Designing a minibinder for a Parcubacteria helix-turn-helix protein

The target is a helix-turn-helix domain-containing protein from the Parcubacteria group, and the sequence here may be just one domain of it.

Target sequence: MSEENKKELEILWTPQAVAKYLGLNPVTIYRWIAEKRMLDPTKIVRFSNRVRIPRSEVERIAGLTRAKLKGEESIDK

Starting binder, 76 residues: MSRRERLLRRTERRMRRLERRHRRLFAIAMELEPGAAGPPAEPEPPDGPPRSLFDIIEIYFLKHYNFLLRIKRALQ

Structure prediction before any mutation:
Amino acid sequence: MSEENKKELEILWTPQAVAKYLGLNPVTIYRWIAEKRMLDPTKIVRFSNRVRIPRSEVERIAGLTRAKLKGEESIDK
Amino acid sequence: MSRRERLLRRTERRMRRLERRHRRLFAIAMELEPGAAGPPAEPEPPDGPPRSLFDIIEIYFLKHYNFLLRIKRALQ
């Protein structure tokens, strides 16, 4: 059995890590996932009571402007 | 206001309260385990035991939030 096969998985980020990286509240990330916006819902990895976001999606969102990210955070209110 | 509308508003209030609790717990976790909040350094299986306070808070939050969201959707 090869451990190399297990290391082929893409790095998956927690919503709190994404929020810290983007300078947003973690609840914003959870709302985006629940409302199926900002992040591609077909790429979100779900486990029971946890969600994980592939690095490629994090980097795509990180390429957006600060004004856009903050605007999408305030829509939830 | 109808009974359905009252139940919907009550459910939404509970969701907002849960979000505030998450913010409070997250702030505590940042004080106690700040190094655990960052991006992962290596691939991790996401289905293992909780690795940090942040995992514990997520499990608690999503369990209750998903339940309330199902109720909210049923009332709409």

The site spans a helical face of the target (Q16, P26, V27, Y30, R31), a strand region (F47, R50, V51, R52) and a loop (I11, W13). The binder meets it with two helices and a connecting loop. All structures and binding outcomes here are computer predictions, not measurements. Each round makes replacements in the baseline, the best design so far.

Round 1. Q: Binder F54 rests on target Q16, and L62 on target Y30, R50 and V51, both from the second helix. Could F54H with L62W boost affinity? A: No, predicted binding falls sharply, and the baseline stays. The variant has no reliable placement, and neither replacement can be blamed alone.

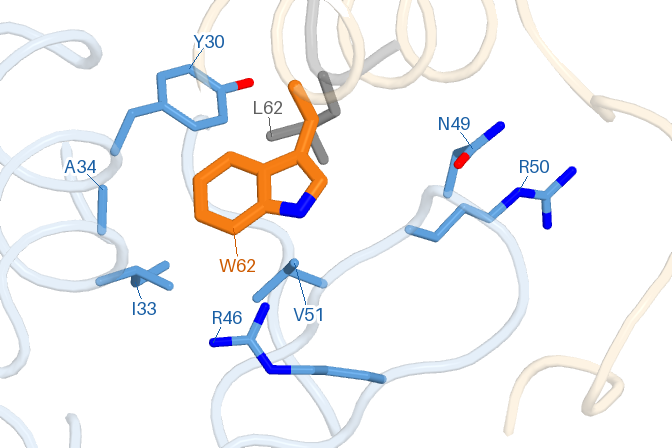
L62W near target Y30, R50 and V51, with the old side chain gray, the new one orange and target residues blue. Here and below, any dashes link polar atoms that lie close in one sampled model; some don't hold up in repeat predictions, and the text doesn't count them.

Round 2. Q: Binder E58, in the second helix, touches target Y30 and R50, hydrogen-bonds to the V51 backbone and forms a salt bridge with R52. Should I expect E58Y to leave binding intact, or change it? A: Predicted binding changes greatly for the worse. No dependable pose emerges, plausibly because tyrosine lacks the charge that pairs with target R52.

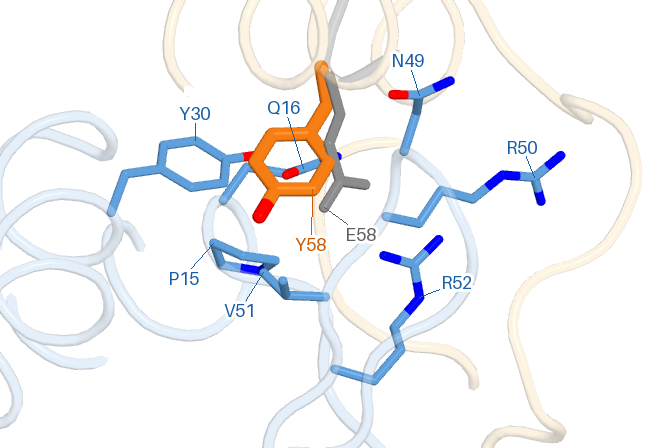
E58Y overlaid on the earlier pose, near target Y30, V51 and R52.

Round 3. Q: Binder F26, in the first helix, lies against target Q16 and P26. Would the F26L variant be preferred over the baseline? A: No, the baseline is predicted to bind far better. The variant's placement is uncertain, but leucine may cover this surface less well than a flat ring.

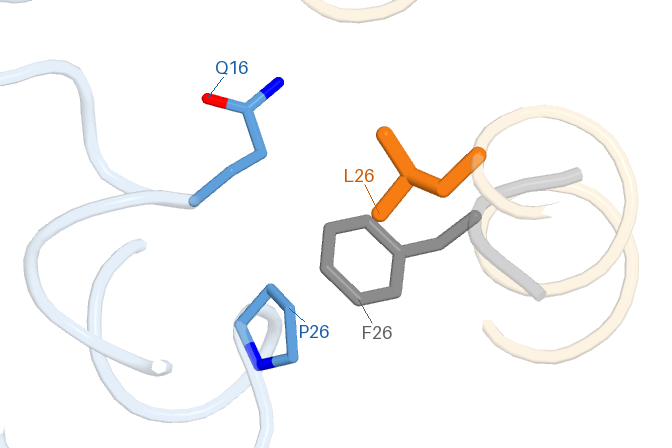
F26L beside target Q16 and P26.

Round 4. Q: In the binder loop, A37 grazes target Q16 and A17, and P49 grazes target R50. Binder E58 holds target Y30 and R50 through R52. Could A37W, P49Y and E58F boost affinity? A: No, modelled binding drops steeply, with no trustworthy pose. Losing the glutamate is a likely contributor, though the loop replacements may also matter.

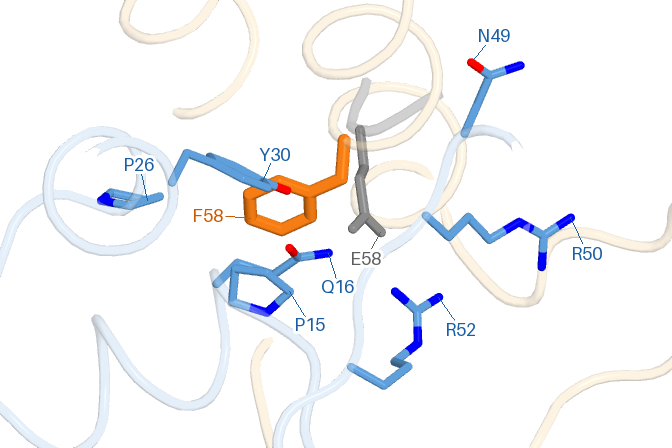
E58F overlaid on the earlier pose, near target Y30, R50 and R52.

Round 5. Q: Binder loop residue P50 only brushes target R50. Should I expect P50Q to preserve binding, or change it? A: Expect a large change for the worse, with no reliable pose. So faint a contact does not explain this; proline may help shape the loop.

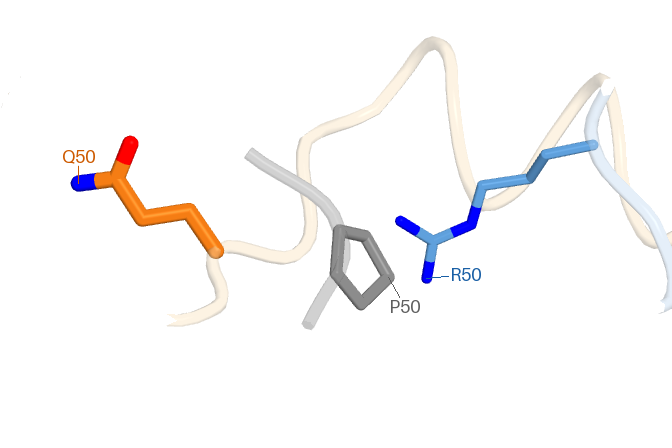
P50Q overlaid on the earlier pose, beside target R50.

Round 6. Q: Binder loop residue P46 lightly touches target F47, R50 and R52. Would P46L be preferred for engaging the target? A: Yes, it is predicted to bind better and becomes the baseline. Leucine settles against target V45 and F47, probably burying more nonpolar surface. Binder R73 also gains a hydrogen bond to the target A34 backbone.

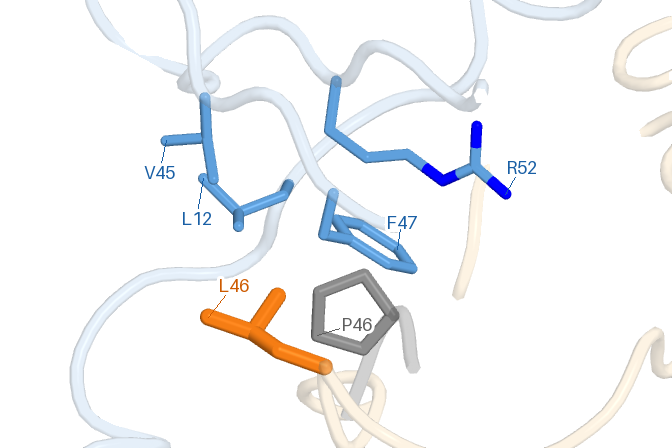
P46L near target V45, F47 and R52.

Round 7. Q: In the binder loop, G38 grazes target A17, and D47 now has no steady partner. Could G38A with D47G boost affinity? A: Yes, predicted binding improves, and both carry forward. A38 still grazes target A17, and G47 brushes target F47 and R50. Binder H22 gains contact with target Y30, and P39 with target A17, while other loop contacts lapse. The loop may sit more comfortably, but neither replacement is isolated.

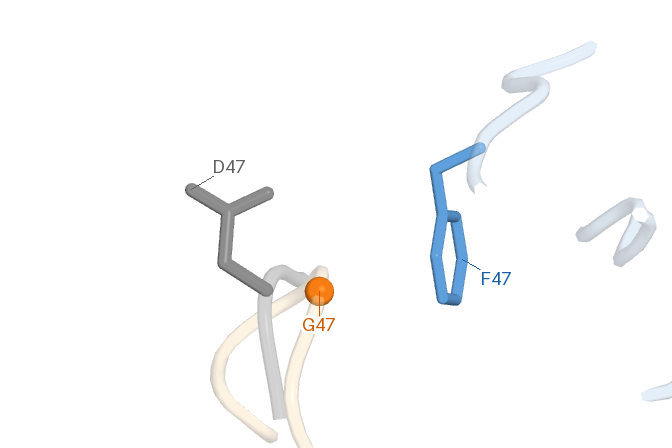
D47G beside target F47.

Round 8. Q: Binder F26 covers target Q16 and P26. In the second helix, K63 brushes target N49, and R73 bonds to the target A34 backbone. Should I expect F26S, K63S and R73L to leave binding intact? A: No, computed binding is far worse. The binder shifts, S26 only skims target Q16, and the other two lack steady contacts. Losing the ring probably contributes, as in round 3.

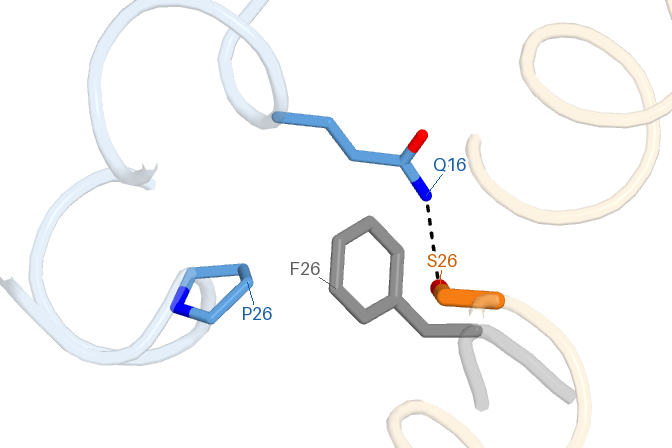
F26S beside target Q16 and P26.

Round 9. Q: Binder L62 sits among target Y30, N49, R50 and V51. Would L62T be preferred over the baseline? A: No, the baseline is predicted to bind better. Threonine keeps only target N49, adding a hydrogen bond to its backbone that apparently cannot repay the lost packing.

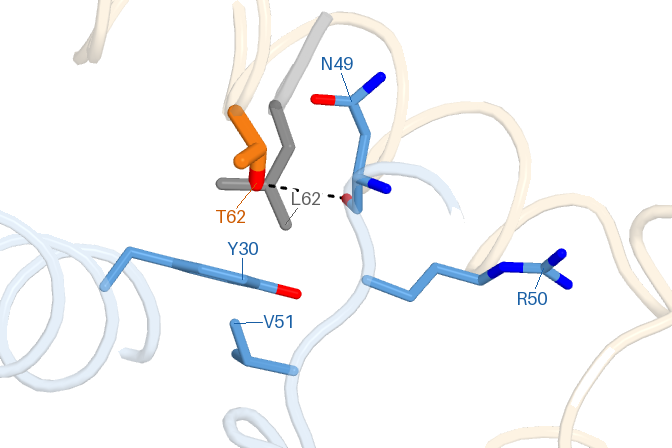
L62T among target Y30, N49, R50 and V51.

Round 10. Q: Binder F54 touches target Q16, while E58 now hydrogen-bonds to target Y30 as well as holding R50 through R52. Could F54W with E58M boost affinity? A: No, predicted binding weakens greatly. In a shifted pose, W54 meets target Q16 and P26, and M58 meets target P15, Y30 and R50. This packing probably cannot replace glutamate's polar bonds, though tryptophan may share the blame.

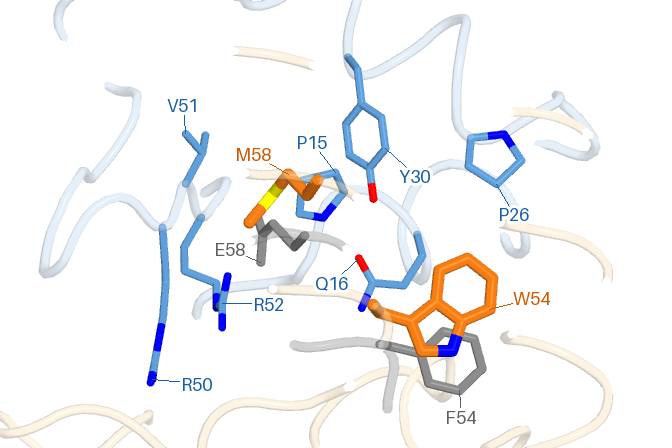
E58M and F54W near target Q16, P26, Y30 and R52.

Round 11. Q: Binder L62 nestles against target Y30 and N49 through V51. Should I expect L62F to leave binding intact, or change it? A: Predicted binding changes for the worse. The ring keeps target Y30 and V51 and reaches I33, but leaves N49 and R50. Binder E58 loses its hydrogen bond to target Y30, suggesting that the bulk disturbs neighbors.

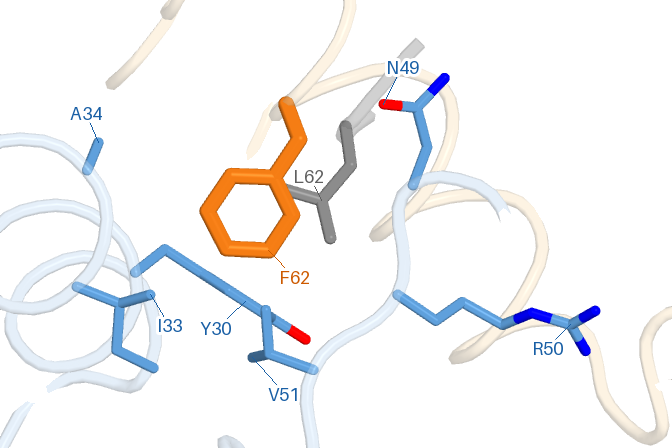
L62F near target Y30, I33 and V51.

Round 12. Q: Binder loop residue E42 grazes target I11, and second-helix D55 forms a salt bridge with target R52. Would the E42R and D55P variant be preferred? A: No, modelled binding strongly favors the baseline, and the variant has no dependable pose. Proline removes a charge and may distort the helix, although its effect is not isolated.

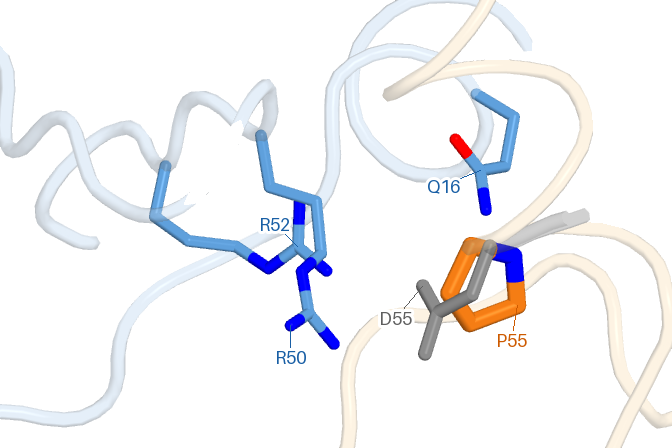
D55P overlaid on the earlier pose, near target Q16, R50 and R52.

Round 13. Q: Binder L62 contacts target Y30 and N49 through V51. Could L62W alone boost affinity? A: No, it reduces predicted binding. Tryptophan lies against target Y30, I33, A34 and V51. As with phenylalanine, contact with target N49 and R50 goes, along with binder E58's bond to target Y30, so large rings seem to fit poorly.

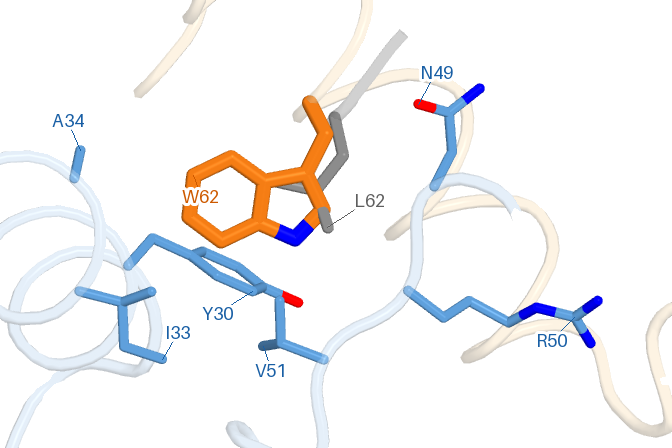
L62W near target Y30, I33, A34 and V51.

Round 14. Q: In the binder loop, E42 skims target I11, and the G48 backbone hydrogen-bonds to target R50. Should I expect E42Q with G48V to preserve binding, or change it? A: Expect a large change for the worse. Neither new residue holds the target, and binder L62 loses target N49 and R50. Valine may prevent a backbone shape that glycine allows, though E42Q could contribute.

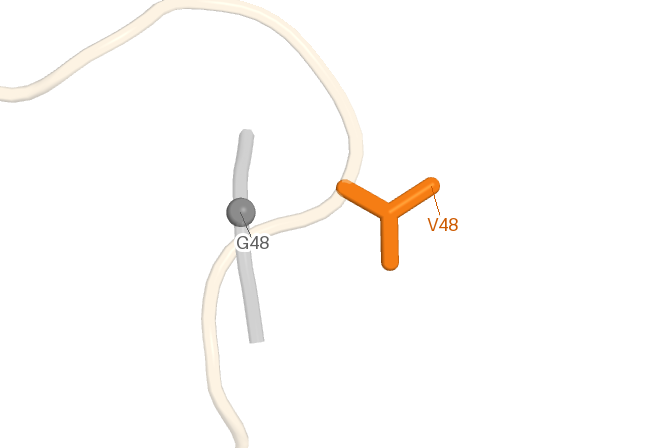
G48V, with no target residue close enough to draw.

Round 15. Q: In the binder's first helix, E19 touches target V27 and pairs with R31, while M30 grazes target K20. Binder L62 meets target Y30 and N49 through V51. Would E19D, M30E and L62Y together be preferred? A: No, the baseline is predicted to bind far better. D19 keeps both partners, and E30 forms a salt bridge with target K20. Y62 touches target Y30, I33, A34 and V51, bonding to the Y30 and A34 backbones. Binder H22, however, loses target P26, V27 and Y30, which may outweigh these gains.

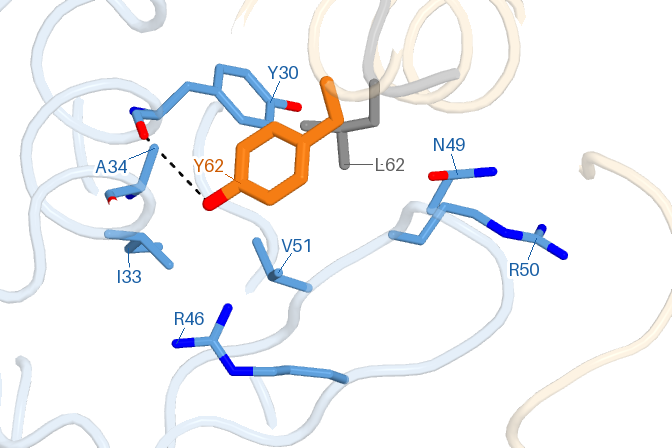
L62Y near target Y30, I33, A34 and V51.

Round 16. Q: Binder E19 engages target V27 and R31, P50 brushes target R50, and L62 meets target Y30 and N49 through V51. Could E19D, P50M and L62A boost affinity? A: No, computed binding declines. D19 keeps the salt bridge but trades target V27 for I75, M50 still brushes target R50, and A62 has no steady partner. Lost packing there and at binder H22 is a plausible cause.

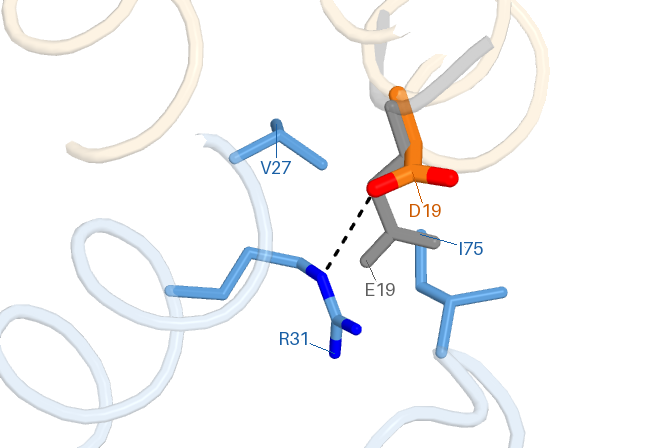
E19D near target V27, R31 and I75, with the old binder overlaid on the new pose.

Round 17. Q: Binder R23, in the first helix, touches target N25 and lies near the likewise positive R31. Binder M30 grazes target K20, and F54 rests on target Q16. Should I expect R23E, M30E and F54H to leave binding intact, or change it? A: Predicted binding changes for the better, and all three are kept. E23 hydrogen-bonds to target N25, E30 forms a salt bridge with target K20, and H54 makes a backbone hydrogen bond to target Q16, to which binder H22 now also bonds. Better charge matching probably helps, but no replacement earns sole credit: M30E and F54H also appear in losing combinations.

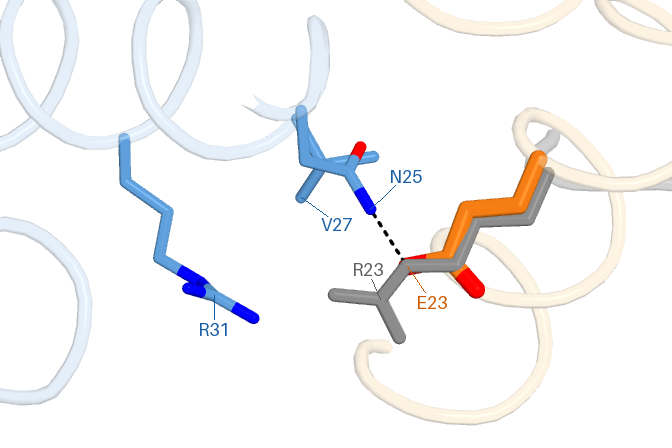
R23E near target N25, V27 and R31.

The best design carries R23E, M30E, G38A, P46L, D47G and F54H. It is predicted to bind far better than the start, with a confidently modelled interface.

Final sequence: MSRRERLLRRTERRMRRLERRHERLFAIAEELEPGAAAPPAEPEPLGGPPRSLHDIIEIYFLKHYNFLLRIKRALQ

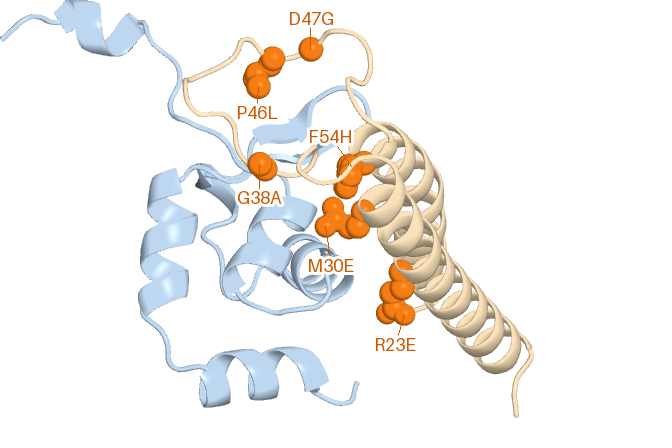
The final complex, with the target pale blue, the binder pale orange and side chains that differ from the start as orange spheres.

On the binder's second helix, the predictions favor acidic D55 and E58 facing target R52, with E58 also bonding to target Y30 and V51. Binder F61 covers target Y30, and leucine suits position 62 better than the smaller or aromatic residues tried.

On the first helix, they favor an aromatic F26 over target Q16 and P26, and H22 against target P26, V27 and Y30. Glutamates at binder positions 19, 23 and 30 meet target R31, N25 and K20, respectively. In the loop, they favor nonpolar L46 against target V45 and F47, while prolines line target I11 and W13.

The predictions argue against removing the charge of binder E58, shrinking F26, resizing L62 or swapping P50 for glutamine. Proline at 55 and valine at 48 also look risky, though each is tried only in combination.